Client: The target is a pentapeptide repeat protein from Microseira wollei, possibly just one domain of it: MLNNADLRNAQLDGVKLVIADLSNADLTHASWRKAKLMGAILRDSNLSGADLSYADLSDADLRNAKLVGAKLVGANLSAADLSGADLSGANLEGAELSDAKL

The starting minibinder is: SDGEFTEEEQRRRNRKLIRHLKERIKRTIERIEKKSGGKLKEVVEEEIYKLAKKALKIDDPEDDEKFINILADILSYFEEKLEELQ

Predicted complex (target, then binder):
């Protein structure tokens, strides 16, 4: 259970947290490059400044997540729920957004 | 929001993820077949291919979350093999 976790600046490249509960977590400036986060619950989390480049966030619950300035280059966000998410300044170059809810 | 799903919402979400993971496994195997020139058996372990075929036929698993993790592991294996063919 990682809900409400404080993982600021964490180095989590390549980790596998499929369907993990990360709701309300503080993940600011964490590095998640190539992480496997399929179906992860990231609702109300703070991912501002995080590096999620090439992460697999398919089917993730990102409702109301803060993604201000996040790097999402090449990330897989297919079927993710981004309703209410703050993507101000996020880099989505090459991201896969098929069936994502915005 | 309290950050919790109802049991019904979680079941629906899990079944959707299962469907999507199965679709991706199928597509990834097809891409390996194409990129290897039809030489799937030279790229992938036979026992893992058999496991994938069995998993793809399961429609009502006893434990959705355990099954999701099995499918994610299967998908990761085939994605790694596809990447090796670049």
């Amino acid at each position: 259970m990682l809900n409400n976790a404080d993982l600021r600046n964490a180095q989590l490249d390549g980790v596998k947290l499929v369907i993990a509960d990360l709701s309300n977590a503080d993940l600011t400036h964490a590095s998640w490059r190539k992480a496997k986060l399929m179906g992860a619950i990231l609702r109300d989390s703070n991912l501002s400044g995080a590096d999620l480049s090439y992460a697999d966030l398919s089917d993730a619950d990102l409702r109301n997540a803060k993604l201000v300035g996040a790097k999402l280059v090449g990330a897989n966000l297919s079927a993710a729920d981004l309703s209410g998410a703050d993507l101000s300044g996020a880099n989505l170059e090459g991201a896969e957004l098929s069936d994502a809810k915005l | 929001s309290d950050g919790e799903f109802t049991e019904e919402e979680q079941r629906r979400r899990n079944r959707k993820l299962i469907r999507h993971l199965k679709e991706r496994i199928k597509r990834t195997i097809e891409r390996i077949e194409k990129k290897s020139g039809g030489k799937l058996k030279e790229v992938v372990e036979e026992e893992i291919y058999k496991l994938a075929k069995k998993a793809l036929k399961i429609d009502d698993p006893e434990d959705d979350e355990k099954f999701i993790n099995i499918l994610a592991d299967i998908l990761s294996y085939f994605e790694e093999k596809l990447e090796e063919l670049q």

Consultant: All structures and binding outcomes here are computational predictions, and none has been measured.

Client: What does p.Ala72Gly do in the first round?

Consultant: Predicted binding is reduced. Ala72, in the binder's third helix, rests its methyl group against target Val18. Glycine gives that up and only grazes target Met38. The loss of a small hydrophobic contact probably matters, and glycine also tends to destabilize helices.

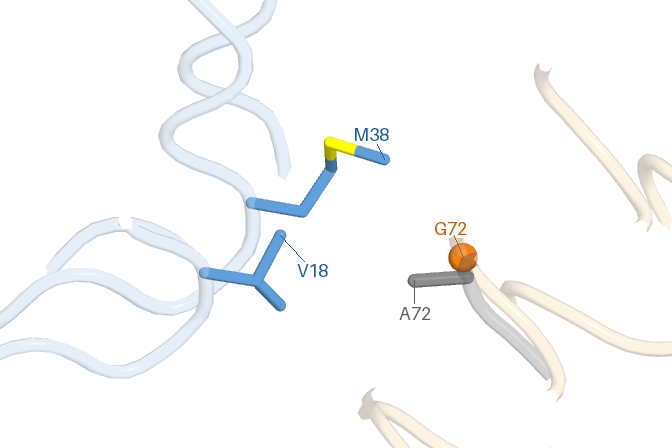
p.Ala72Gly near target Val18 and Met38, with the old side chain gray, the new one orange and target residues blue. Only one of the repeated predictions is pictured each time, with dashes for its possible hydrogen bonds; the text goes by what most predictions agree on, which may be fewer bonds.

Client: What about p.Arg13Met, in the first helix?

Consultant: It scores below the starting design. Binder Arg13 hydrogen-bonds to the backbone of target Gly39 and Asp59. Methionine is also long, but its side chain cannot donate those bonds and merely brushes target Asp61, which likely explains the drop.

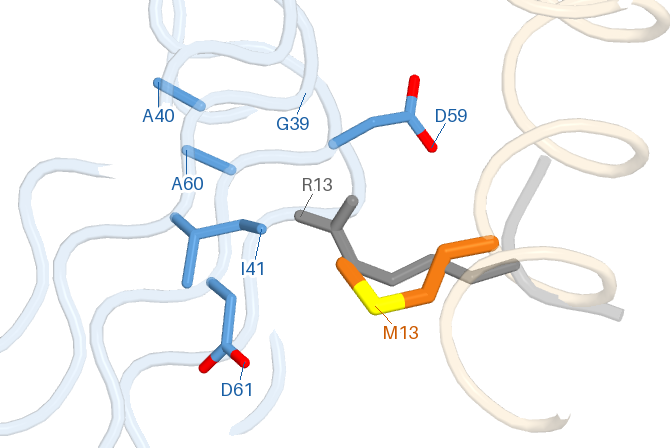
p.Arg13Met with target Gly39, Asp59 and Asp61.

Client: And p.Leu75Phe?

Consultant: The modelled interaction gets weaker. Leu75, in the binder's third helix, has no persistent contact with the target, whereas phenylalanine lies against target Met38. That pairing looks chemically reasonable, so the contacts don't explain the result.

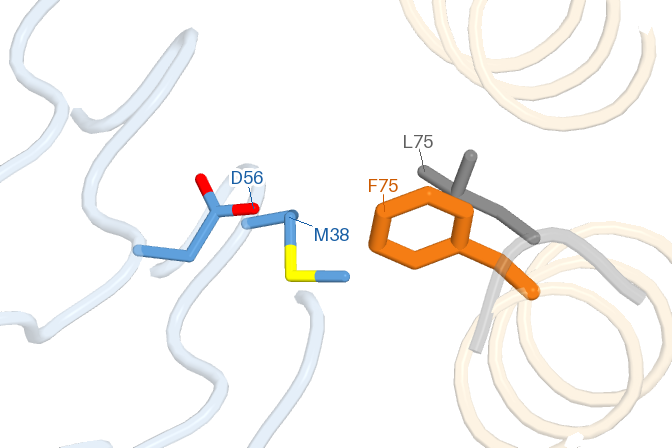
p.Leu75Phe beside target Met38 and Asp56.

Client: How does p.His20Tyr fare?

Consultant: Predicted affinity decreases sharply. His20, in the binder's first helix, both presses against target Asp59 and hydrogen-bonds to it. With tyrosine, no reliable bound arrangement emerges. Its longer side chain may be unable to place a donor where the compact histidine ring does.

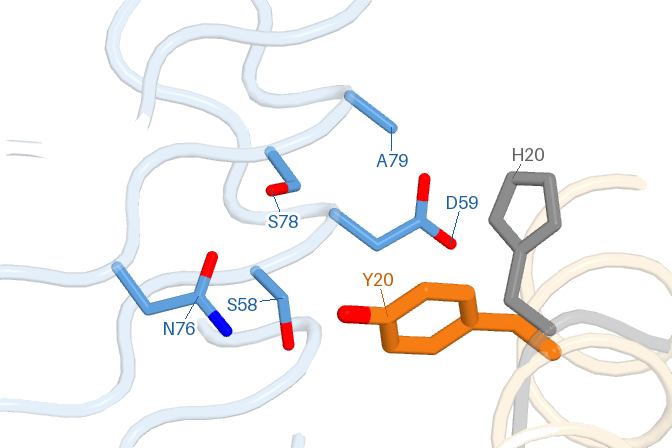
p.His20Tyr with target Ser58, Asp59 and Asn76.

Client: What happens with p.Glu4Ser?

Consultant: It ranks higher and becomes the current lead. Glu4, in the binder's opening loop, only skims target Arg43, and serine makes no lasting contact. Removing a negative charge near an acid-rich target might help, but the contacts offer no clear reason.

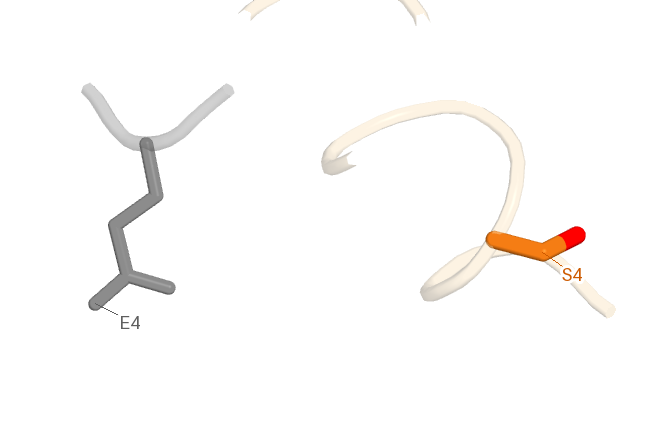
p.Glu4Ser, with the old binder laid onto the new pose and no target residue close enough to draw.

Client: With Ser4 in place, what about p.Glu65Asp + p.Leu75Lys?

Consultant: The pair scores far below the current lead, and its placement on the target is uncertain. In the binder's third helix, Glu65 lies against target Ile19 and Leu75 now grazes target Met38. Aspartate shortens the reach, while lysine brings charge near a hydrophobic residue. Either could be responsible.

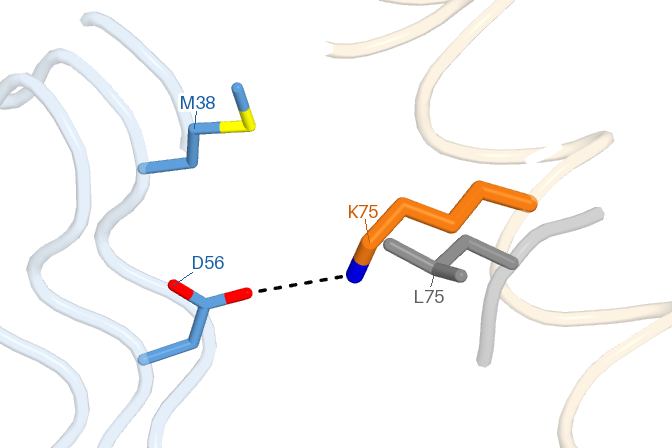
p.Leu75Lys near target Met38 and Asp56.

Client: Next is p.Leu17Ile + p.Arg24Trp.

Consultant: Predicted binding is greatly reduced, with no dependable pose. Both sit in the binder's first helix. Leu17 nestles against target Met38 and Asp59, while Arg24 forms a salt bridge with target Asp56 and a hydrogen bond with Ser58. Isoleucine branches closer to the backbone and tryptophan cannot form the bridge, but their effects can't be separated.

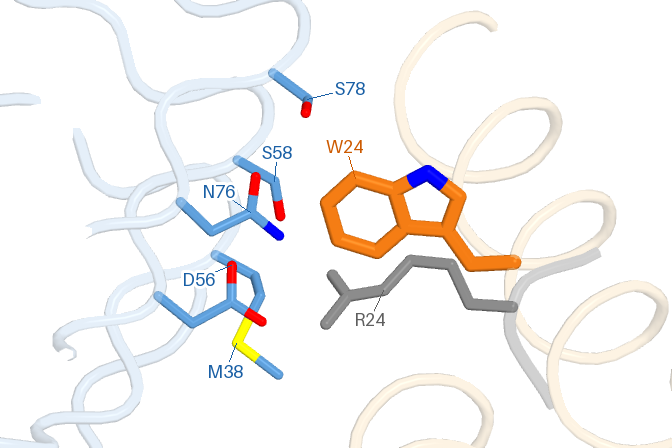
p.Arg24Trp with target Asp56 and Ser58.

Client: What comes of p.Lys16Tyr + p.Glu79Trp?

Consultant: The modelled interaction gets much weaker. The binder's Lys16, in the first helix, has only a glancing contact with target Asp59. Its Glu79, in the third, forms a salt bridge with target Lys36, though it also lies near the like-charged Asp56. Swapping both charges for bulky rings leaves no trustworthy pose, and neither edit can be singled out.

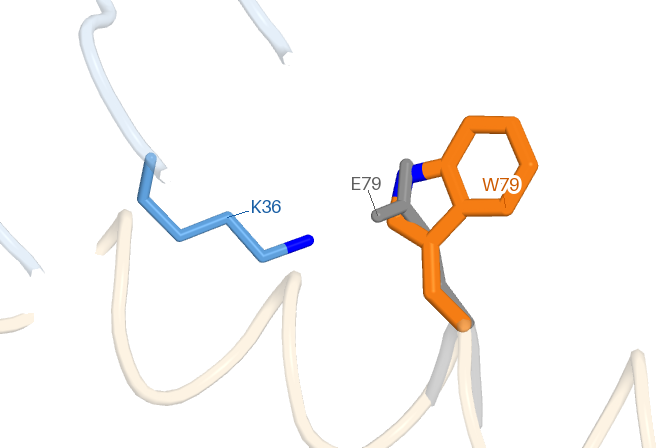
p.Glu79Trp near target Lys36, with the variant laid onto the earlier design's pose.

Client: And p.Arg24Leu + p.Glu65Gln?

Consultant: This ranks far lower, and the binder finds no convincing position. Leucine cannot reproduce binder Arg24's bonds to target Asp56 and Ser58, whereas glutamine keeps roughly the shape that Glu65 lays against target Ile19. Chemistry points toward position 24, though this round alone can't establish that.

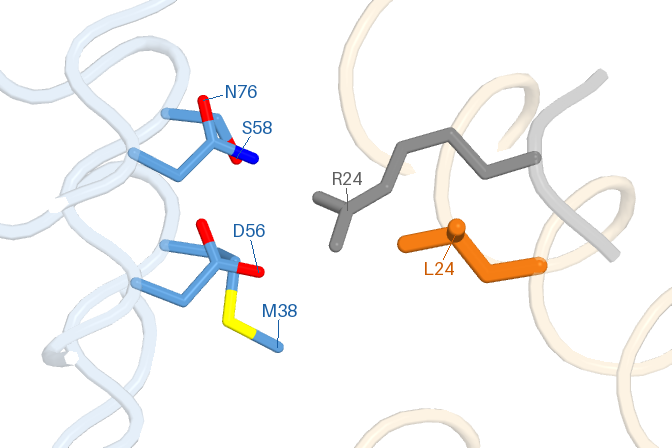
p.Arg24Leu with target Met38, Asp56 and Ser58.

Client: How about p.Arg24His + p.Ile68Trp?

Consultant: Predicted affinity falls steeply, and the docking is unreliable. Histidine is shorter than arginine and mostly neutral, so it is a poor substitute beside target Asp56. Ile68, in the binder's third helix, makes a hydrophobic contact with target Ile19, where tryptophan may be too bulky. Both could contribute.

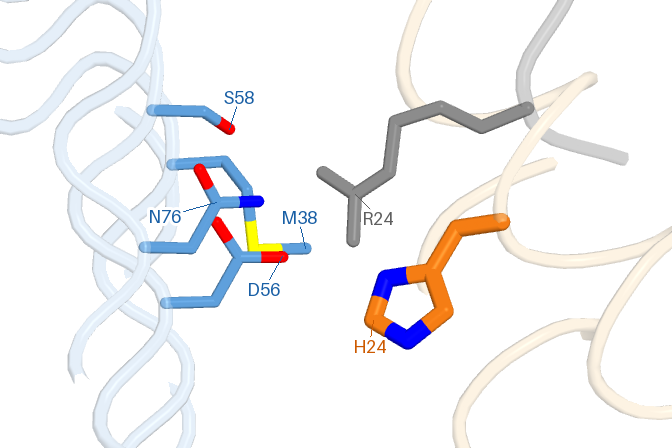
p.Arg24His with target Asp56, Ser58 and Asn76.

Client: What does p.Glu65Gln + p.Leu75Ile give?

Consultant: Predicted binding is essentially unchanged, so the current lead stays. Binder Gln65 still rests on target Ile19, and Ile75 skims target Met38 as leucine does. The bridge from binder Glu79 to target Lys36 disappears, with little net effect. Since glutamine is tolerated here, p.Arg24Leu looks the likelier cause of the earlier drop.

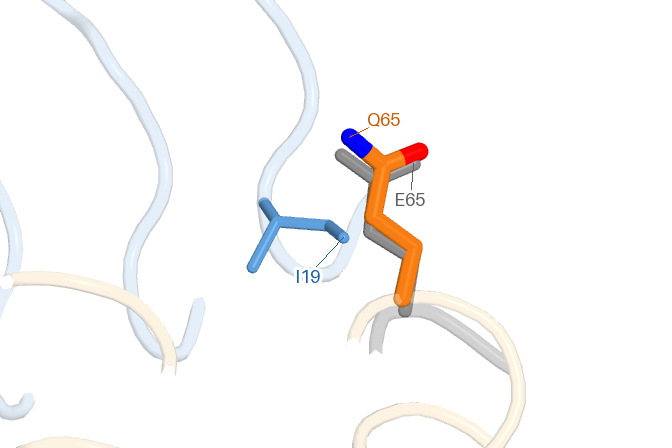
p.Glu65Gln beside target Ile19.

Client: What about p.Ala72Leu?

Consultant: It scores far below the current lead. Alanine fits against target Val18, but leucine yields no credible complex. With glycine also ranking lower, the inference is that this binder position has room for a methyl group and benefits from one, but can't hold much more.

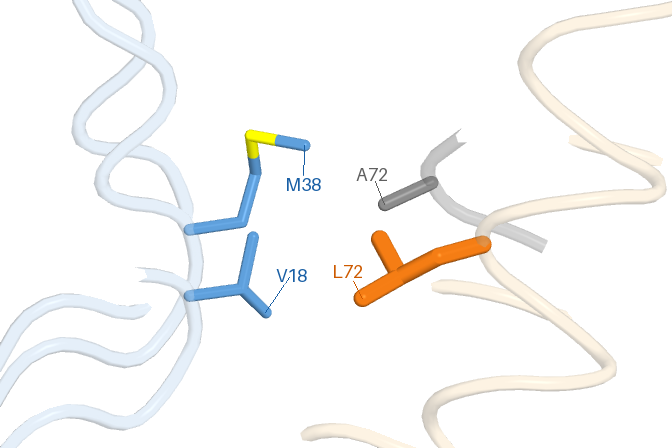
p.Ala72Leu with target Val18 and Met38.

Client: And p.Glu7Pro + p.Asn69Gln?

Consultant: Predicted affinity increases, and both edits carry forward. Binder position 7, in the first helix, makes no sustained target contact before or after. In the third helix, Asn69 only brushes target Val18 and Ile19. Glutamine, one carbon longer, hydrogen-bonds to target Lys16 and the Val18 backbone, and also leans on Val18. That plausibly explains the gain, though proline may contribute.

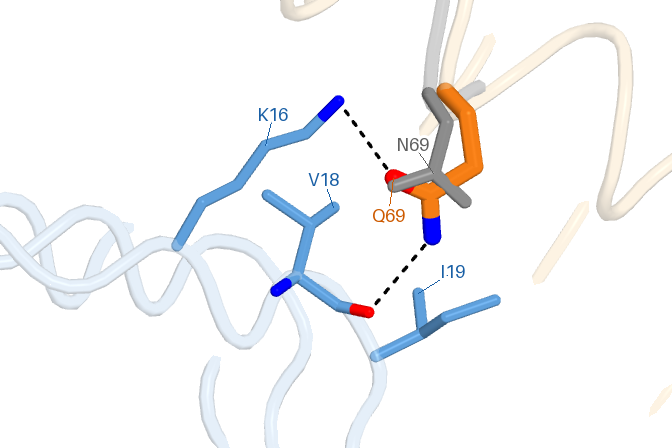
p.Asn69Gln with target Lys16, Val18 and Ile19.

Client: How does p.Leu17His + p.His20Asn compare?

Consultant: It ranks much lower, without a well-defined pose. Histidine puts a polar ring where binder Leu17 meets target Met38 and Asp59. Asparagine can donate a hydrogen bond, but may not match His20's reach or fit against target Asp59. The two effects remain entangled.

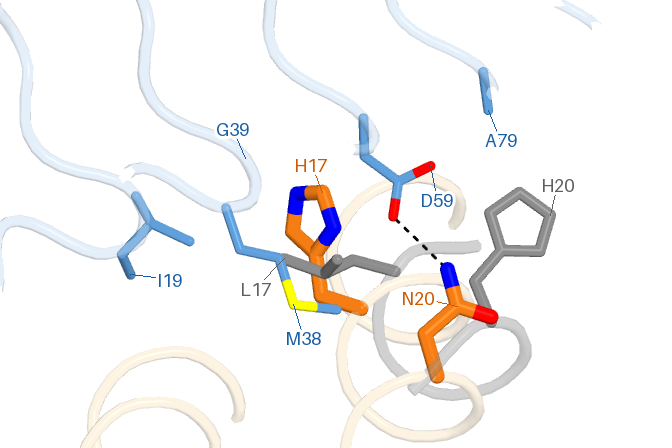
p.Leu17His + p.His20Asn with target Met38, Gly39 and Asp59.

Client: What happens with p.Asp2Asn + p.Ser76Thr?

Consultant: The modelled interaction gets stronger, making this the current lead. In the binder's opening loop, Asp2 has a backbone hydrogen bond to target Arg43, while Asn2 just grazes target Asp21 and Ile41. In the third helix, Thr76 lightly touches target Lys36 and Met38, as serine does. Less negative charge might help, but the contacts don't account for the gain or assign it to either edit.

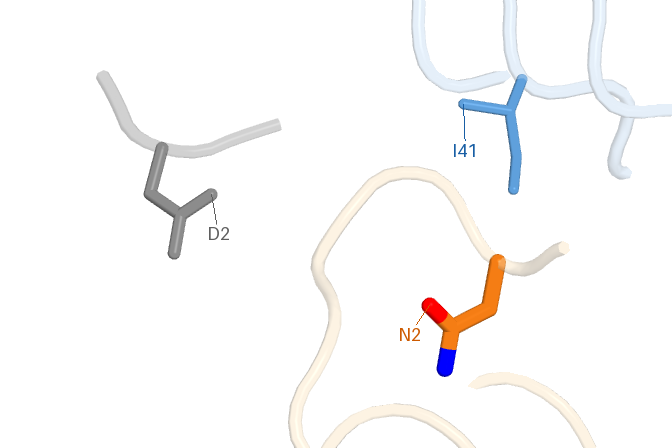
p.Asp2Asn near target Ile41, with the old binder laid onto the new pose.

Client: What does p.Glu79Lys do?

Consultant: Predicted binding is reduced. The binder trades its salt bridge with target Lys36 for one with Asp56, previously a like-charged neighbor, and binder Gly3 gains a backbone hydrogen bond to target Arg43. That looks favorable, so the contacts leave the drop unexplained. Lysine may be repelled by target Lys36, or compete with binder Arg24 for Asp56.

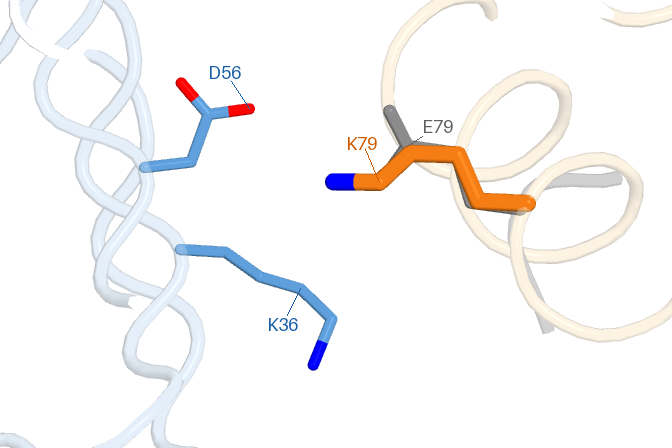
p.Glu79Lys with target Lys36 and Asp56.

Client: And p.Phe5Trp + p.Glu65Val?

Consultant: The variant scores well below the current lead, by a wide margin. Trp5, in the binder's opening loop, covers target Ile41 and Asp61 as phenylalanine does, and Val65 still meets target Ile19. However, binder Gln69 loses both its backbone hydrogen bond and its packing with target Val18. That indirect loss may be the cost, and either edit could cause it.

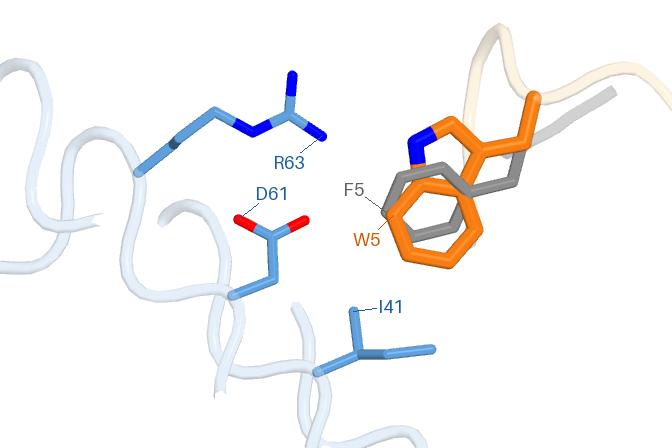
p.Phe5Trp with target Ile41, Asp61 and Arg63.

Client: What about p.Ser1Tyr + p.Arg24Gln?

Consultant: Predicted affinity decreases greatly, and the bound arrangement is in doubt. Ser1, at the binder's tip, makes only slight contact with target Met1 and Asp21. Glutamine at 24 can hydrogen-bond but has no charge to pair with target Asp56. That fits the other Arg24 replacements, though tyrosine could share the blame.

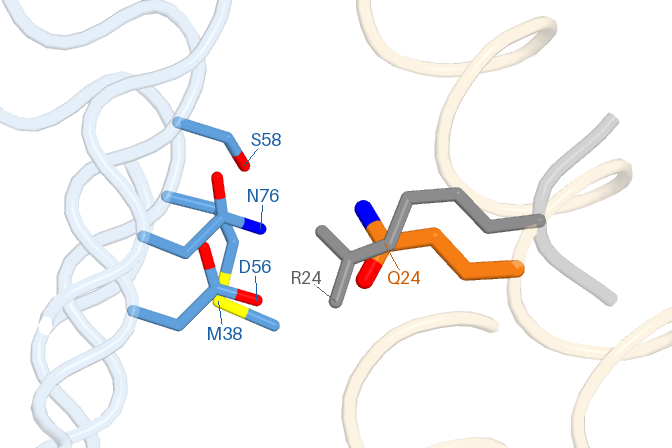
p.Arg24Gln with target Asp56 and Ser58.

Client: How does p.Leu17Phe + p.Leu75Glu fare?

Consultant: It ranks far lower and settles into no clear pose. Phenylalanine may crowd binder Leu17's spot against target Met38 and Asp59, while glutamate at 75 brings charge to the edge of that same methionine. Neither effect is isolated.

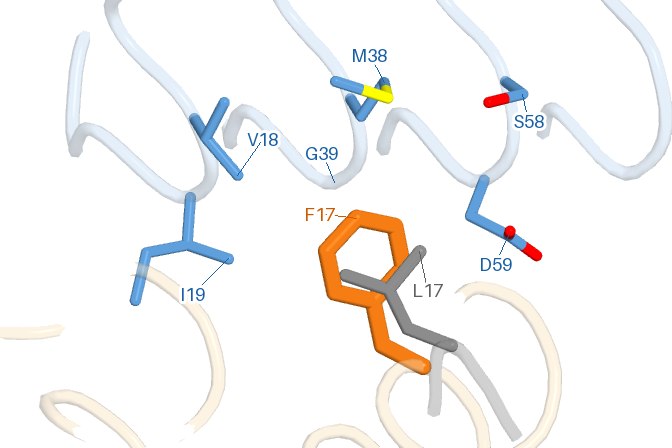
p.Leu17Phe with target Ile19, Met38 and Asp59.

Client: Which design comes out best overall?

Consultant: The one carrying p.Asp2Asn + p.Glu4Ser + p.Glu7Pro + p.Asn69Gln + p.Ser76Thr. It ranks far above the start, with a confidently predicted interface. Its sequence is: SNGSFTPEEQRRRNRKLIRHLKERIKRTIERIEKKSGGKLKEVVEEEIYKLAKKALKIDDPEDDEKFIQILADILTYFEEKLEELQ

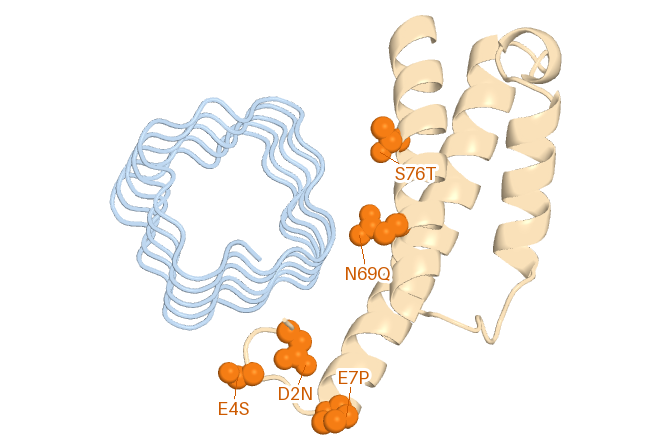
The whole final complex, with the target pale blue, the binder pale orange and side chains that differ from the start as orange spheres.

Client: So what does this target want from a binder?

Consultant: The predictions favor two helices lying against its loops. From the binder's first helix, they favor hydrogen-bond donors: Arg13 for the target's Gly39 backbone, His20 for its Asp59, and positively charged Arg24 for its Asp56 and Ser58. Leu17 supplies a medium-sized hydrophobic group for target Met38. The evidence for Leu17 and Arg24 comes only from paired edits.

From the third helix, they favor a small Ala72 against target Val18, with Ile68 and a long glutamate or glutamine at 65 against target Ile19. Gln69 reaches the target's Lys16 and Val18 backbone. The binder's acidic Asp73 and Glu79 pair with target Lys16 and Lys36, although the Glu79 bridge seems dispensable in one variant. In the opening loop, aromatic Phe5 covers target Ile41 and Asp61.

The predictions argue against enlarging binder positions 20, 72 or 75, shrinking 72 to glycine, removing the arginines at 13 and 24, or reversing the charge at 79. Each gain includes removing an acidic residue near the binder's N-terminus, a suggestive pattern that only p.Glu4Ser tests alone. An extra contact is not enough by itself, since both Phe75 and Lys79 make new ones and still rank lower.